Biochemist: The target is a thioredoxin family protein from Actinomycetes: MTRQRRQIILLTQADCALCDHAKRVLVRVAADHPLAVEEIGLDTPAGRDLAVRHGVLFAPGVLLDGTPFGYGRLSEKKLRKALTRHAPPRTHE

The starting binder is an antibody Fv: VH: EVQLVESGGGLVQPGGSLRLSCAASGFTVSDYSMNWVRQAPGKGLEWVANIHRYTGKPYYVDSVRGRFTISRDNAKNSLYLQMNSLRAEDTAVYYCARFPTLTIIYNEEADYYWGQGTLVTVSS VL: DIQMTQSPSTLSASVGDRVTITCRASQSIRSSLAWYQQKPRKAPKLLIYKASNLQSGVPSRFSGSGSGTEFTLTISSLQPDDFATYYCQQYYDDSGTFGGGTKVEIK

Here is the predicted structure of the unmutated complex.
Amino acid sequence: MTRQRRQIILLTQADCALCDHAKRVLVRVAADHPLAVEEIGLDTPAGRDLAVRHGVLFAPGVLLDGTPFGYGRLSEKKLRKALTRHAPPRTHE
Amino acid sequence: EVQLVESGGGLVQPGGSLRLSCAASGFTVSDYSMNWVRQAPGKGLEWVANIHRYTGKPYYVDSVRGRFTISRDNAKNSLYLQMNSLRAEDTAVYYCARFPTLTIIYNEEADYYWGQGTLVTVSS
Amino acid sequence: DIQMTQSPSTLSASVGDRVTITCRASQSIRSSLAWYQQKPRKAPKLLIYKASNLQSGVPSRFSGSGSGTEFTLTISSLQPDDFATYYCQQYYDDSGTFGGGTKVEIK
């Protein structure tokens, strides 16, 4: 259900192998979990502000549903565990 | 469906003030970065101001910083532009707009919307 | 403060012509570039987003290319409905800067 999609903000920079890795992880995870992923550059005012607010020290930063998930190398296992542990609310049928 | 409707334009003297409104329907205004864009008669499009969906922080083009204030009212689902110390060069049609975003996973059509515009004329 | 330089400012063309409009950004905007068409007294209409993605309902004679700092809008065979003004816009940062526009006129 589109209303129950988990929201990922990916804070990135140019020429960033760990950002490319994170994107590949997110594409794989999105095949099994409803995700909406928005990329925001760390060289933009909004990206810098989000990095400061959430303690993101270096690229990439990952926010899950508005809260800091991590930064640096994105772990697929850690992400999948977080998504199953906090499943979105069910909709009525 | 989704609509953006600007209002509040009109004739004002230099140094005066005017408040533009943009009523949004079909979406929640605070869920999206919202923008004001202006176009002087016979001229090109100029971005004026933004309020960011995630940070809530406003950004302005240099020529209006300190004179214009962008804000939103979630209860009325509306965006505003307070324009103070108006100058002749502020004469333009003002559009309320929602721009495309950079998304990684969805290749759907871009979500973008523009209102019809409201005319502001700053003249003695 | 990302500046967008669009060229040409005016272009005279005939129906059936191939039209090319270019836009250069002052720094990398990756692929966060849109192309709009605007007719008199109307709001701009989105043609291309993410540099090369054709918006739904836009004719396939429109195409976009480029990334980073250099971008191109192409109309493969100009039609009467295509006489209008075209703008590029970056939406990479919080400023939403537009190019100066290209007026496509009948020759």
């Amino acid at each position: 259900m589109t209303r129950q999609r988990r929201q990922i903000i990916l804070l990135t920079q140019a020429d960033c192998a760990l950002c490319d890795h994170a994107k590949r992880v997110l594409v794989r995870v999105a095949a099994d979990h409803p995700l909406a992923v928005e990329e925001i550059g760390l060289d933009t005012p909004a990206g810098r502000d989000l990095a400061v607010r959430h303690g993101v020290l270096f690229a990439p930063g990952v926010l899950l549903d508005g809260t800091p998930f991590g930064y640096g190398r994105l772990s697929e296992k850690k992400l999948r565990k977080a998504l199953t542990r906090h499943a979105p609310p069910r909709t009525h049928e | 469906e989704v609509q953006l409707v600007e209002s509040g334009g009109g004739l004002v003297q230099p140094g005066g003030s005017l408040r533009l409104s943009c009523a949004a329907s079909g979406f929640t205004v605070s869920d999206y970065s919202m923008n004001w864009v202006r176009q002087a008669p016979g001229k090109g499009l100029e971005w004026v101001a933004n309020i960011h969906r995630y940070t809530g922080k406003p950004y302005y083009v240099d020529s209006v910083r300190g004179r214009f204030t962008i804000s939103r009212d979630n209860a009325k689902n509306s965006l505003y532009l307070q324009m103070n110390s108006l100058r002749a060069e502020d004469t333009a049609v003002y559009y309320c707009a929602r721009f495309p975003t950079l998304t990684i996973i969805y290749n759907e059509e871009a979500d973008y919307y523009w209102g019809q515009g409201t005319l502001v004329t700053v003249s003695s | 403060d990302i500046q967008m330089t669009q060229s040409p400012s005016t272009l005279s063309a005939s129906v059936g012509d191939r039209v090319t409009i270019t836009c250069r950004a002052s720094q990398s905007i990756r692929s966060s570039l849109a192309w709009y068409q605007q007719k008199p007294r109307k709001a701009p209409k989105l043609l291309i987003y993410k540099a090369s993605n054709l918006q739904s309902g836009v004719p396939s004679r429109f195409s976009g290319s480029g990334s980073g700092t250099e971008f191109t809008l192409t109309i493969s065979s100009l039609q009467p409905d295509d006489f209008a003004t075209y703008y590029c816009q970056q939406y990479y940062d919080d400023s939403g800067t537009f190019g100066g526009g290209t007026k496509v006129e009948i020759k």

Where does it sit?

Structural biologist: Across a strand running from target V37 to G41, the loop holding D43 and T44, and a helix spanning P45 to R53, with neighbors including I9, K23 and V27. Target residues have no prefix, while H: and L: mark the antibody's heavy and light chains, each numbered sequentially. All structures and binding outcomes here are computed, not measured. Each design is compared with the parent, the best one so far.

Biochemist: H:Y59, in CDR-H2, rests against P45. Would an H:Y59→F variant lose grip on the target?

Structural biologist: No, its predicted grip stays about the same, and the parent stands. Phenylalanine still covers P45, so the ring probably supplies the contact without help from the hydroxyl.

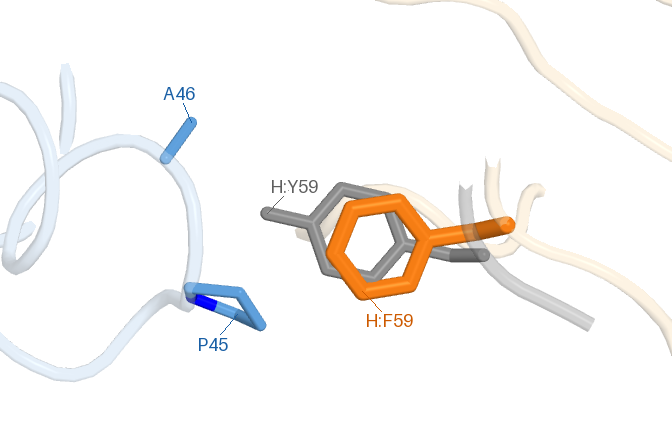
H:Y59→F near target P45 and A46, with the old side chain gray, the new one orange and target residues blue. Here and below, any dashes link polar atoms that lie close in one sampled model; some don't hold up in repeat predictions, and the text doesn't count them.

Biochemist: In the same loop, H:H52 touches A46. H:T55 lies against A46, D49, L50 and R53, and its backbone hydrogen-bonds to R53. Is binding preserved, improved or reduced following H:H52→A with H:T55→Q?

Structural biologist: Greatly reduced, in the prediction. Alanine makes no lasting contact, and glutamine reaches only R53. H:Y54 also stops pressing against E38, and L:D94 leaves P45. The loop seems to lose its seat on the helix, though I can't divide the blame.

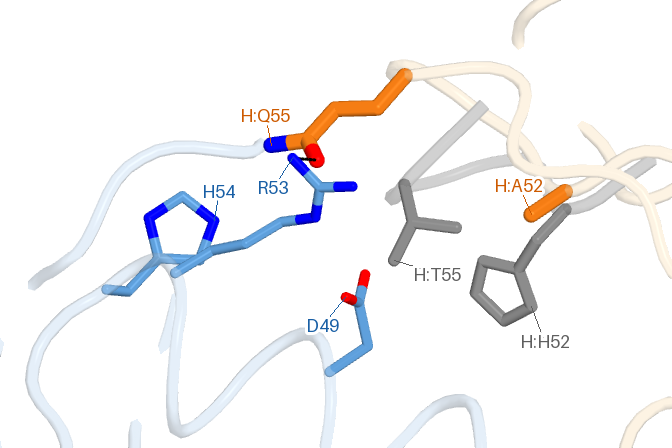
H:H52→A and H:T55→Q near target D49, R53 and H54, with the old binder laid onto the new pose.

Biochemist: H:L102, in CDR-H3, lies against E39, and their backbones hydrogen-bond. Tell me if H:L102→Y compromises binding.

Structural biologist: No, predicted binding is intact, with no real gain. Tyrosine keeps both interactions, although H:Y54 eases off E38. A bond between backbones can plausibly survive a change of side chain.

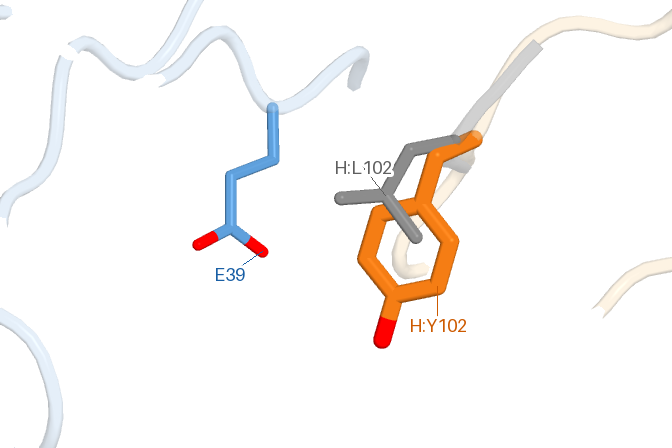
H:L102→Y beside target E39.

Biochemist: In CDR-L3, L:Y92 touches D43 and T44 and hydrogen-bonds to D43. L:D94 touches P45 and bonds to the A46 backbone. Would L:Y92→R with L:D94→L loosen the grip?

Structural biologist: Yes, the expected grip is far weaker. The antibody can't be placed reliably, so I can't describe new contacts. Removing the ring and the aspartate together may deprive this loop of its footing.

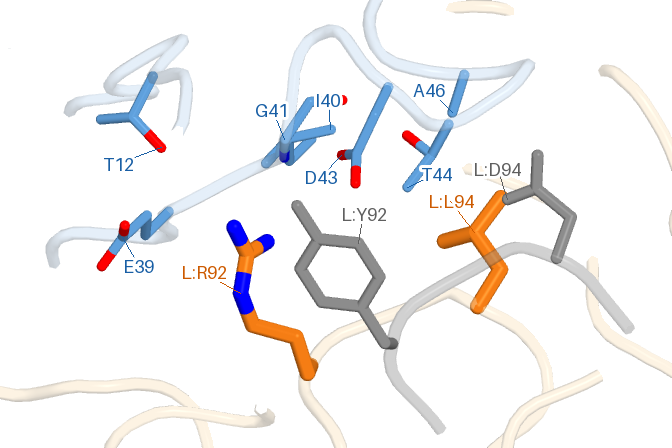
L:Y92→R and L:D94→L, with target residues including G41, D43, T44 and A46.

Biochemist: H:K57 forms a salt bridge with D49, close to the like-charged R53. Does H:K57→R preserve, improve or reduce binding?

Structural biologist: It is predicted to preserve it, so the parent stays. Arginine keeps the bridge and the uncomfortable neighbor, presumably leaving attraction and repulsion in much the same balance.

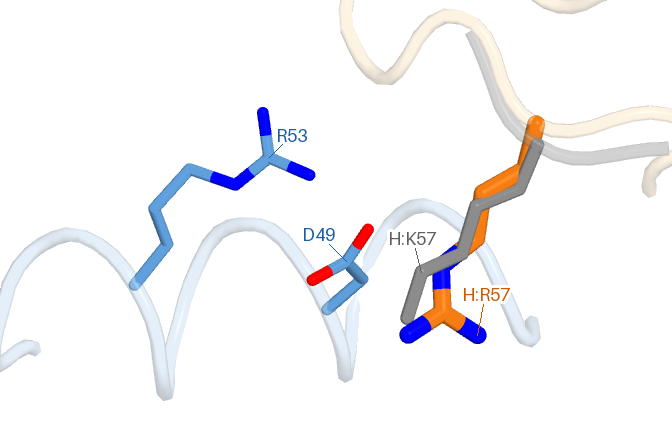
H:K57→R near target D49 and R53.

Biochemist: H:Y54 sits against I9, E38, I40 and L50, hydrogen-bonding to E38. Tell me whether H:Y54→F compromises binding.

Structural biologist: No, computed binding is about level. Phenylalanine gives up E38 but keeps I9, I40 and L50. That suggests the hydrophobic patch matters more than the hydrogen bond.

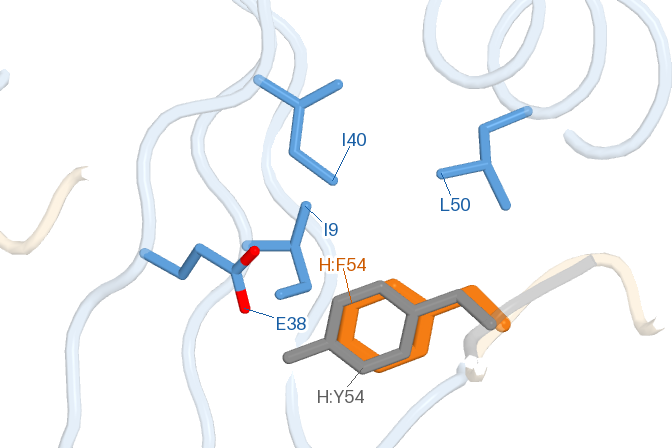
H:Y54→F among target I9, E38, I40 and L50.

Biochemist: Back to H:T55, nestled against the helix. If H:T55→F were made alone, would the antibody lose grip?

Structural biologist: Yes, its predicted grip loosens. The ring touches L50 and R53, but A46, D49 and the backbone bond to R53 are gone. Next door, H:Y54 loses E38 and I40. The bulk probably pushes the loop out of position.

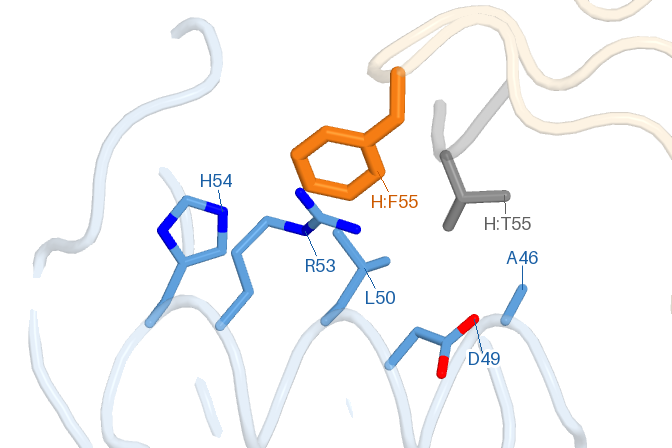
H:T55→F beside target A46, D49, L50, R53 and H54.

Biochemist: Take both neighbors, H:Y54 on the hydrophobic patch and H:T55 on the helix. Is binding preserved, improved or reduced after H:Y54→K with H:T55→W?

Structural biologist: Sharply reduced, by prediction. Lysine finds no stable partner, and tryptophan holds only L50 and R53. A charge is likely a poor match for that patch, and the large ring may crowd the helix, but neither substitution appears alone.

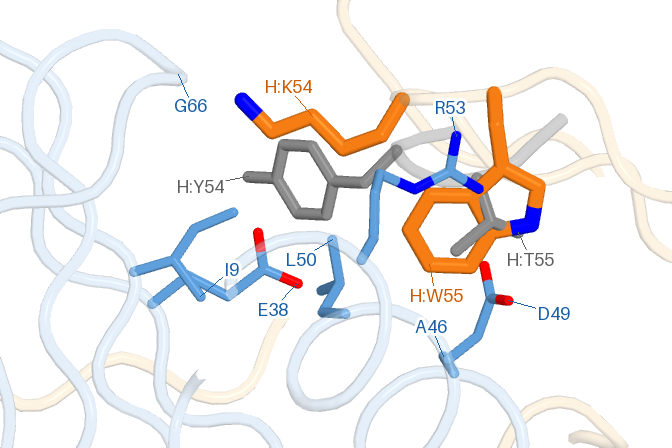
H:Y54→K and H:T55→W, with target residues including I9, E38, D49, L50 and R53.

Biochemist: At those same contacts, tell me if the milder pair H:Y54→F and H:T55→S compromises binding.

Structural biologist: Yes, modelled binding is compromised. Phenylalanine keeps I9 and L50, while serine only grazes D49 and R53. Since H:Y54→F alone was neutral, suspicion falls on the serine, at least in this pairing. Threonine's methyl group may help fill the space against the helix.

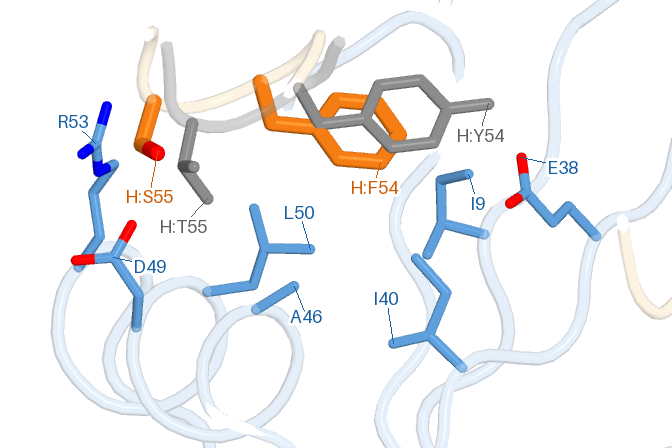
H:Y54→F and H:T55→S, with target residues including I9, I40, D49, L50 and R53.

Biochemist: L:Y92 lies over D43 and T44, hydrogen-bonded to D43. Would L:Y92→L by itself cost any grip?

Structural biologist: Yes, a great deal is predicted to go. Leucine just brushes T44 and cannot bond to D43. L:R30, in CDR-L1, also loses its hydrogen bond to T12, and L:D94 leaves P45. The tyrosine appears to steady the surrounding light-chain contacts as well as making its own.

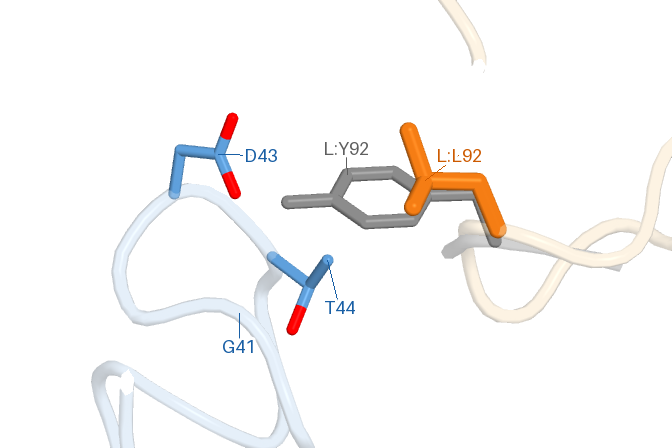
L:Y92→L near target G41, D43 and T44.

Biochemist: H:K57→L removes the charge that pairs with D49 and sits near R53. Is binding preserved, improved or reduced?

Structural biologist: Preserved, as computed, and the parent is unchanged. Leucine still touches D49, with neither the salt bridge nor the repulsion. Those may roughly cancel, which would explain why lysine, arginine and leucine fare alike.

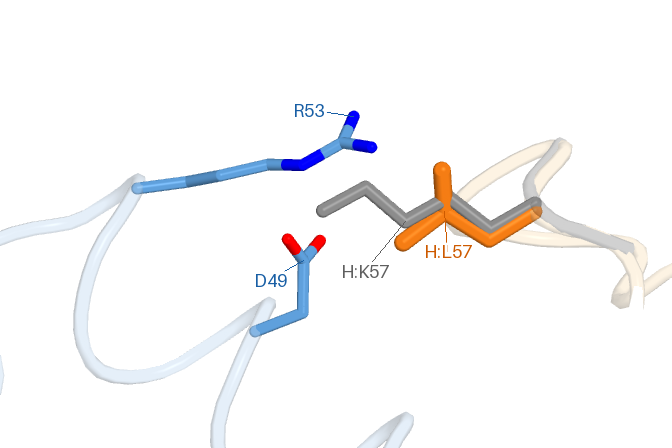
H:K57→L near target D49 and R53.

Biochemist: Now H:L102→R, at the backbone pairing with E39, comes with L:Y92→L, at the D43 and T44 contact. Tell me if that compromises binding.

Structural biologist: Yes, severely, in the prediction. Arginine keeps the backbone pairing and adds a salt bridge with E38, but L:L92 has no persistent contact, and the light chain's holds on T12 and P45 lapse again. L:Y92→L alone could account for the loss, and the new bridge doesn't rescue it.

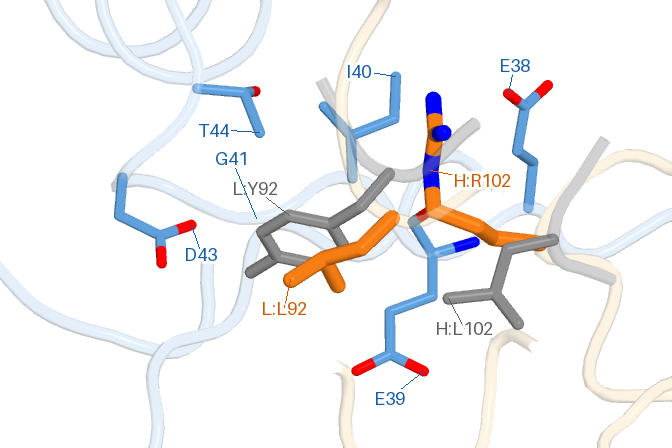
H:L102→R and L:Y92→L, with target residues including E38, E39, D43 and T44.

Biochemist: H:L102→M is another substitution for the leucine lying against E39. Would that variant lose grip?

Structural biologist: No, its predicted grip tightens, and this design becomes the parent. Methionine makes the same backbone bond and the same contact with E39, so the contacts don't explain the gain. Its flexible, unbranched chain may simply fit more easily than leucine or tyrosine.

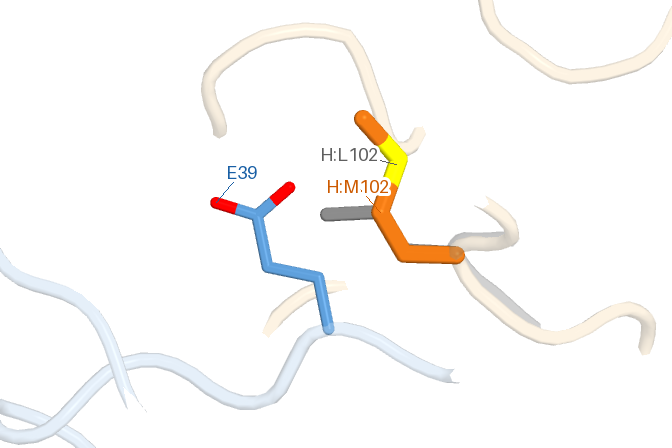
H:L102→M beside target E39.

Biochemist: On that parent, H:Y54 still touches I9, I40 and L50 and bonds to E38. Is binding preserved, improved or reduced following H:Y54→L?

Structural biologist: Improved, according to the prediction, so the leucine is carried forward too. It keeps I9 and L50 and gives up E38 and I40. Lost contacts hardly explain a gain, but a compact hydrophobic group may settle better here than either aromatic ring.

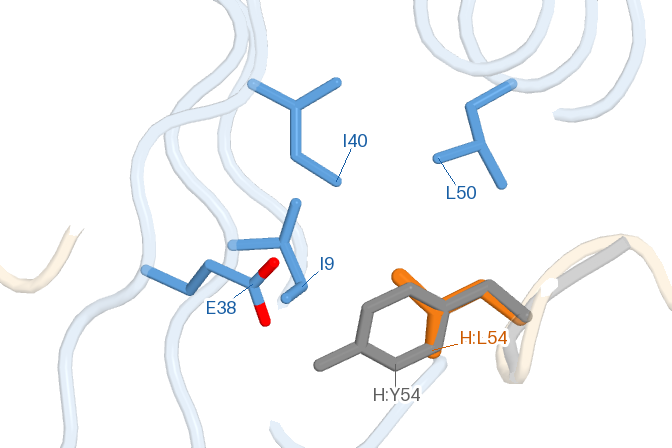
H:Y54→L among target I9, E38, I40 and L50.

Biochemist: H:H52 touches A46, and L:D93 touches T44. Tell me if H:H52→N with L:D93→T compromises binding.

Structural biologist: It doesn't; it is predicted to strengthen it, and both enter the parent. Asparagine only skims A46, while threonine stays on T44. L:R30 gains a salt bridge with D43, H:T55 shifts from A46 toward R53, and L:D94 loses P45 and its bond to A46. Removing a negative charge near D43 may help, but neither substitution can be credited separately.

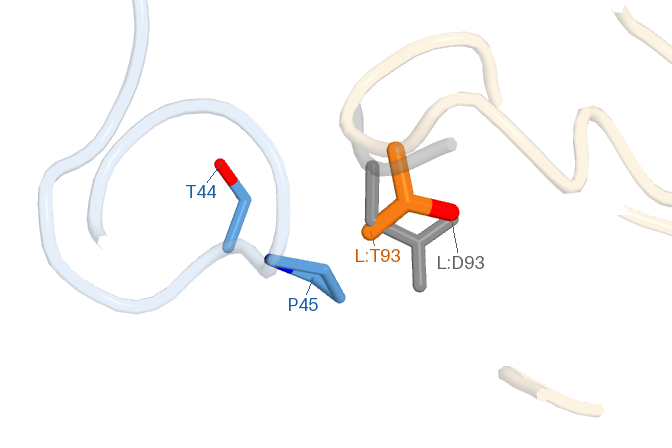
L:D93→T near target T44 and P45.

Biochemist: H:I104, in CDR-H3, sits among L10, K23, V37 and E39, and pairs its backbone with that of V37. L:Y92 now covers G41, D43 and T44, still bonded to D43. Would H:I104→D with L:Y92→F lose grip?

Structural biologist: Yes, the modelled grip loosens drastically, and the parent stands. Aspartate leaves that niche and the backbone pairing, making only glancing contact with R5 and L35. Phenylalanine stays over D43 and T44 without the hydrogen bond. H:Y106 picks up A30, but H:T55 no longer lies against the helix. A carboxylate probably suits the largely hydrophobic niche poorly, though the missing hydroxyl could also contribute.

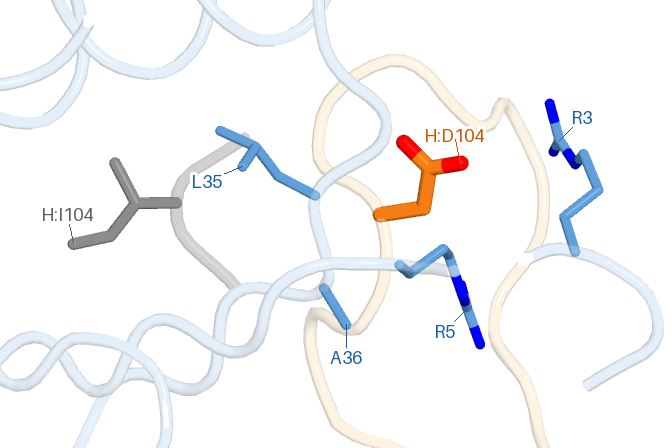
H:I104→D with target R3, R5, L35 and A36, the old binder laid onto the new pose.

Biochemist: In the parent, H:T55 touches D49, L50 and R53, with its backbone bonded to R53, while L:D94 scarcely reaches A46. Is binding preserved, improved or reduced following H:T55→M with L:D94→S?

Structural biologist: Much reduced, as predicted. Methionine touches the same residues but lacks the backbone bond, and serine remains marginal at A46. H:Y59 loses P45, L:R30 loses Q13, and H:K57 moves away from R53. Disturbing H:T55 would fit the earlier losses, but the serine may share responsibility.

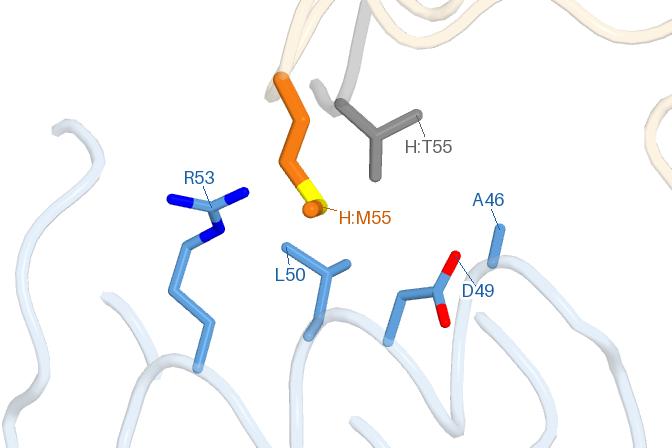
H:T55→M beside target A46, D49, L50 and R53.

Biochemist: Which design comes out best overall?

Structural biologist: The one carrying H:H52→N, H:Y54→L, H:L102→M and L:D93→T. It is predicted to bind far better than the start, with a confidently modelled interface. Its sequence is: VH: EVQLVESGGGLVQPGGSLRLSCAASGFTVSDYSMNWVRQAPGKGLEWVANINRLTGKPYYVDSVRGRFTISRDNAKNSLYLQMNSLRAEDTAVYYCARFPTMTIIYNEEADYYWGQGTLVTVSS VL: DIQMTQSPSTLSASVGDRVTITCRASQSIRSSLAWYQQKPRKAPKLLIYKASNLQSGVPSRFSGSGSGTEFTLTISSLQPDDFATYYCQQYYTDSGTFGGGTKVEIK

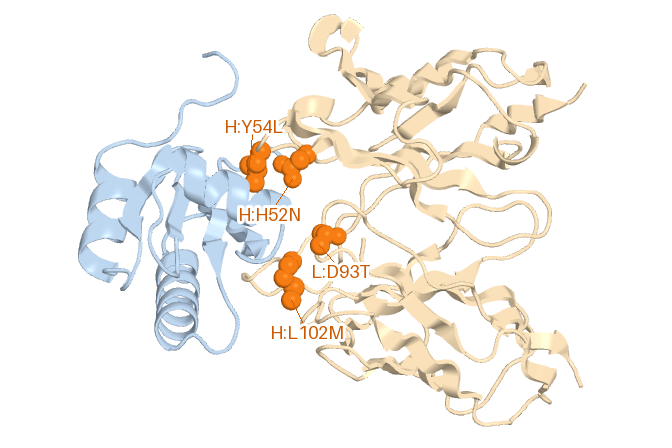
The whole final complex, with the target pale blue, the binder pale orange and side chains that differ from the start as orange spheres.

Biochemist: So what does this target want from a binder?

Structural biologist: Along the target's strand, the predictions favor backbone pairing from H:102 to E39 and from H:104 to V37. Methionine does best of the residues tried at H:102. Isoleucines at H:104 and H:105 cover the hydrophobic surface around L10, V27, A30 and V37, though neither was changed alone. Against I9 and L50, a compact hydrophobic side chain at H:54 is preferred, with no need for a hydrogen bond to E38.

At the helix, they favor threonine at H:55, since every design replacing it fares worse and loses the backbone bond to R53. Over D43 and T44, they favor tyrosine at L:92. The best design also has H:R53 pairing with E38 and L:R30 with E39 and D43, although neither arginine was varied. Asparagine at H:52 and threonine at L:93 are supported only as a pair. H:57 tolerates losing its charge, and H:59 its hydroxyl.

The predictions argue against bulk at H:55 and leucine at L:92. Less certainly, because the evidence comes from paired substitutions, they discourage trimming H:55 to serine or putting a charge on the hydrophobic contacts at H:54 and H:104.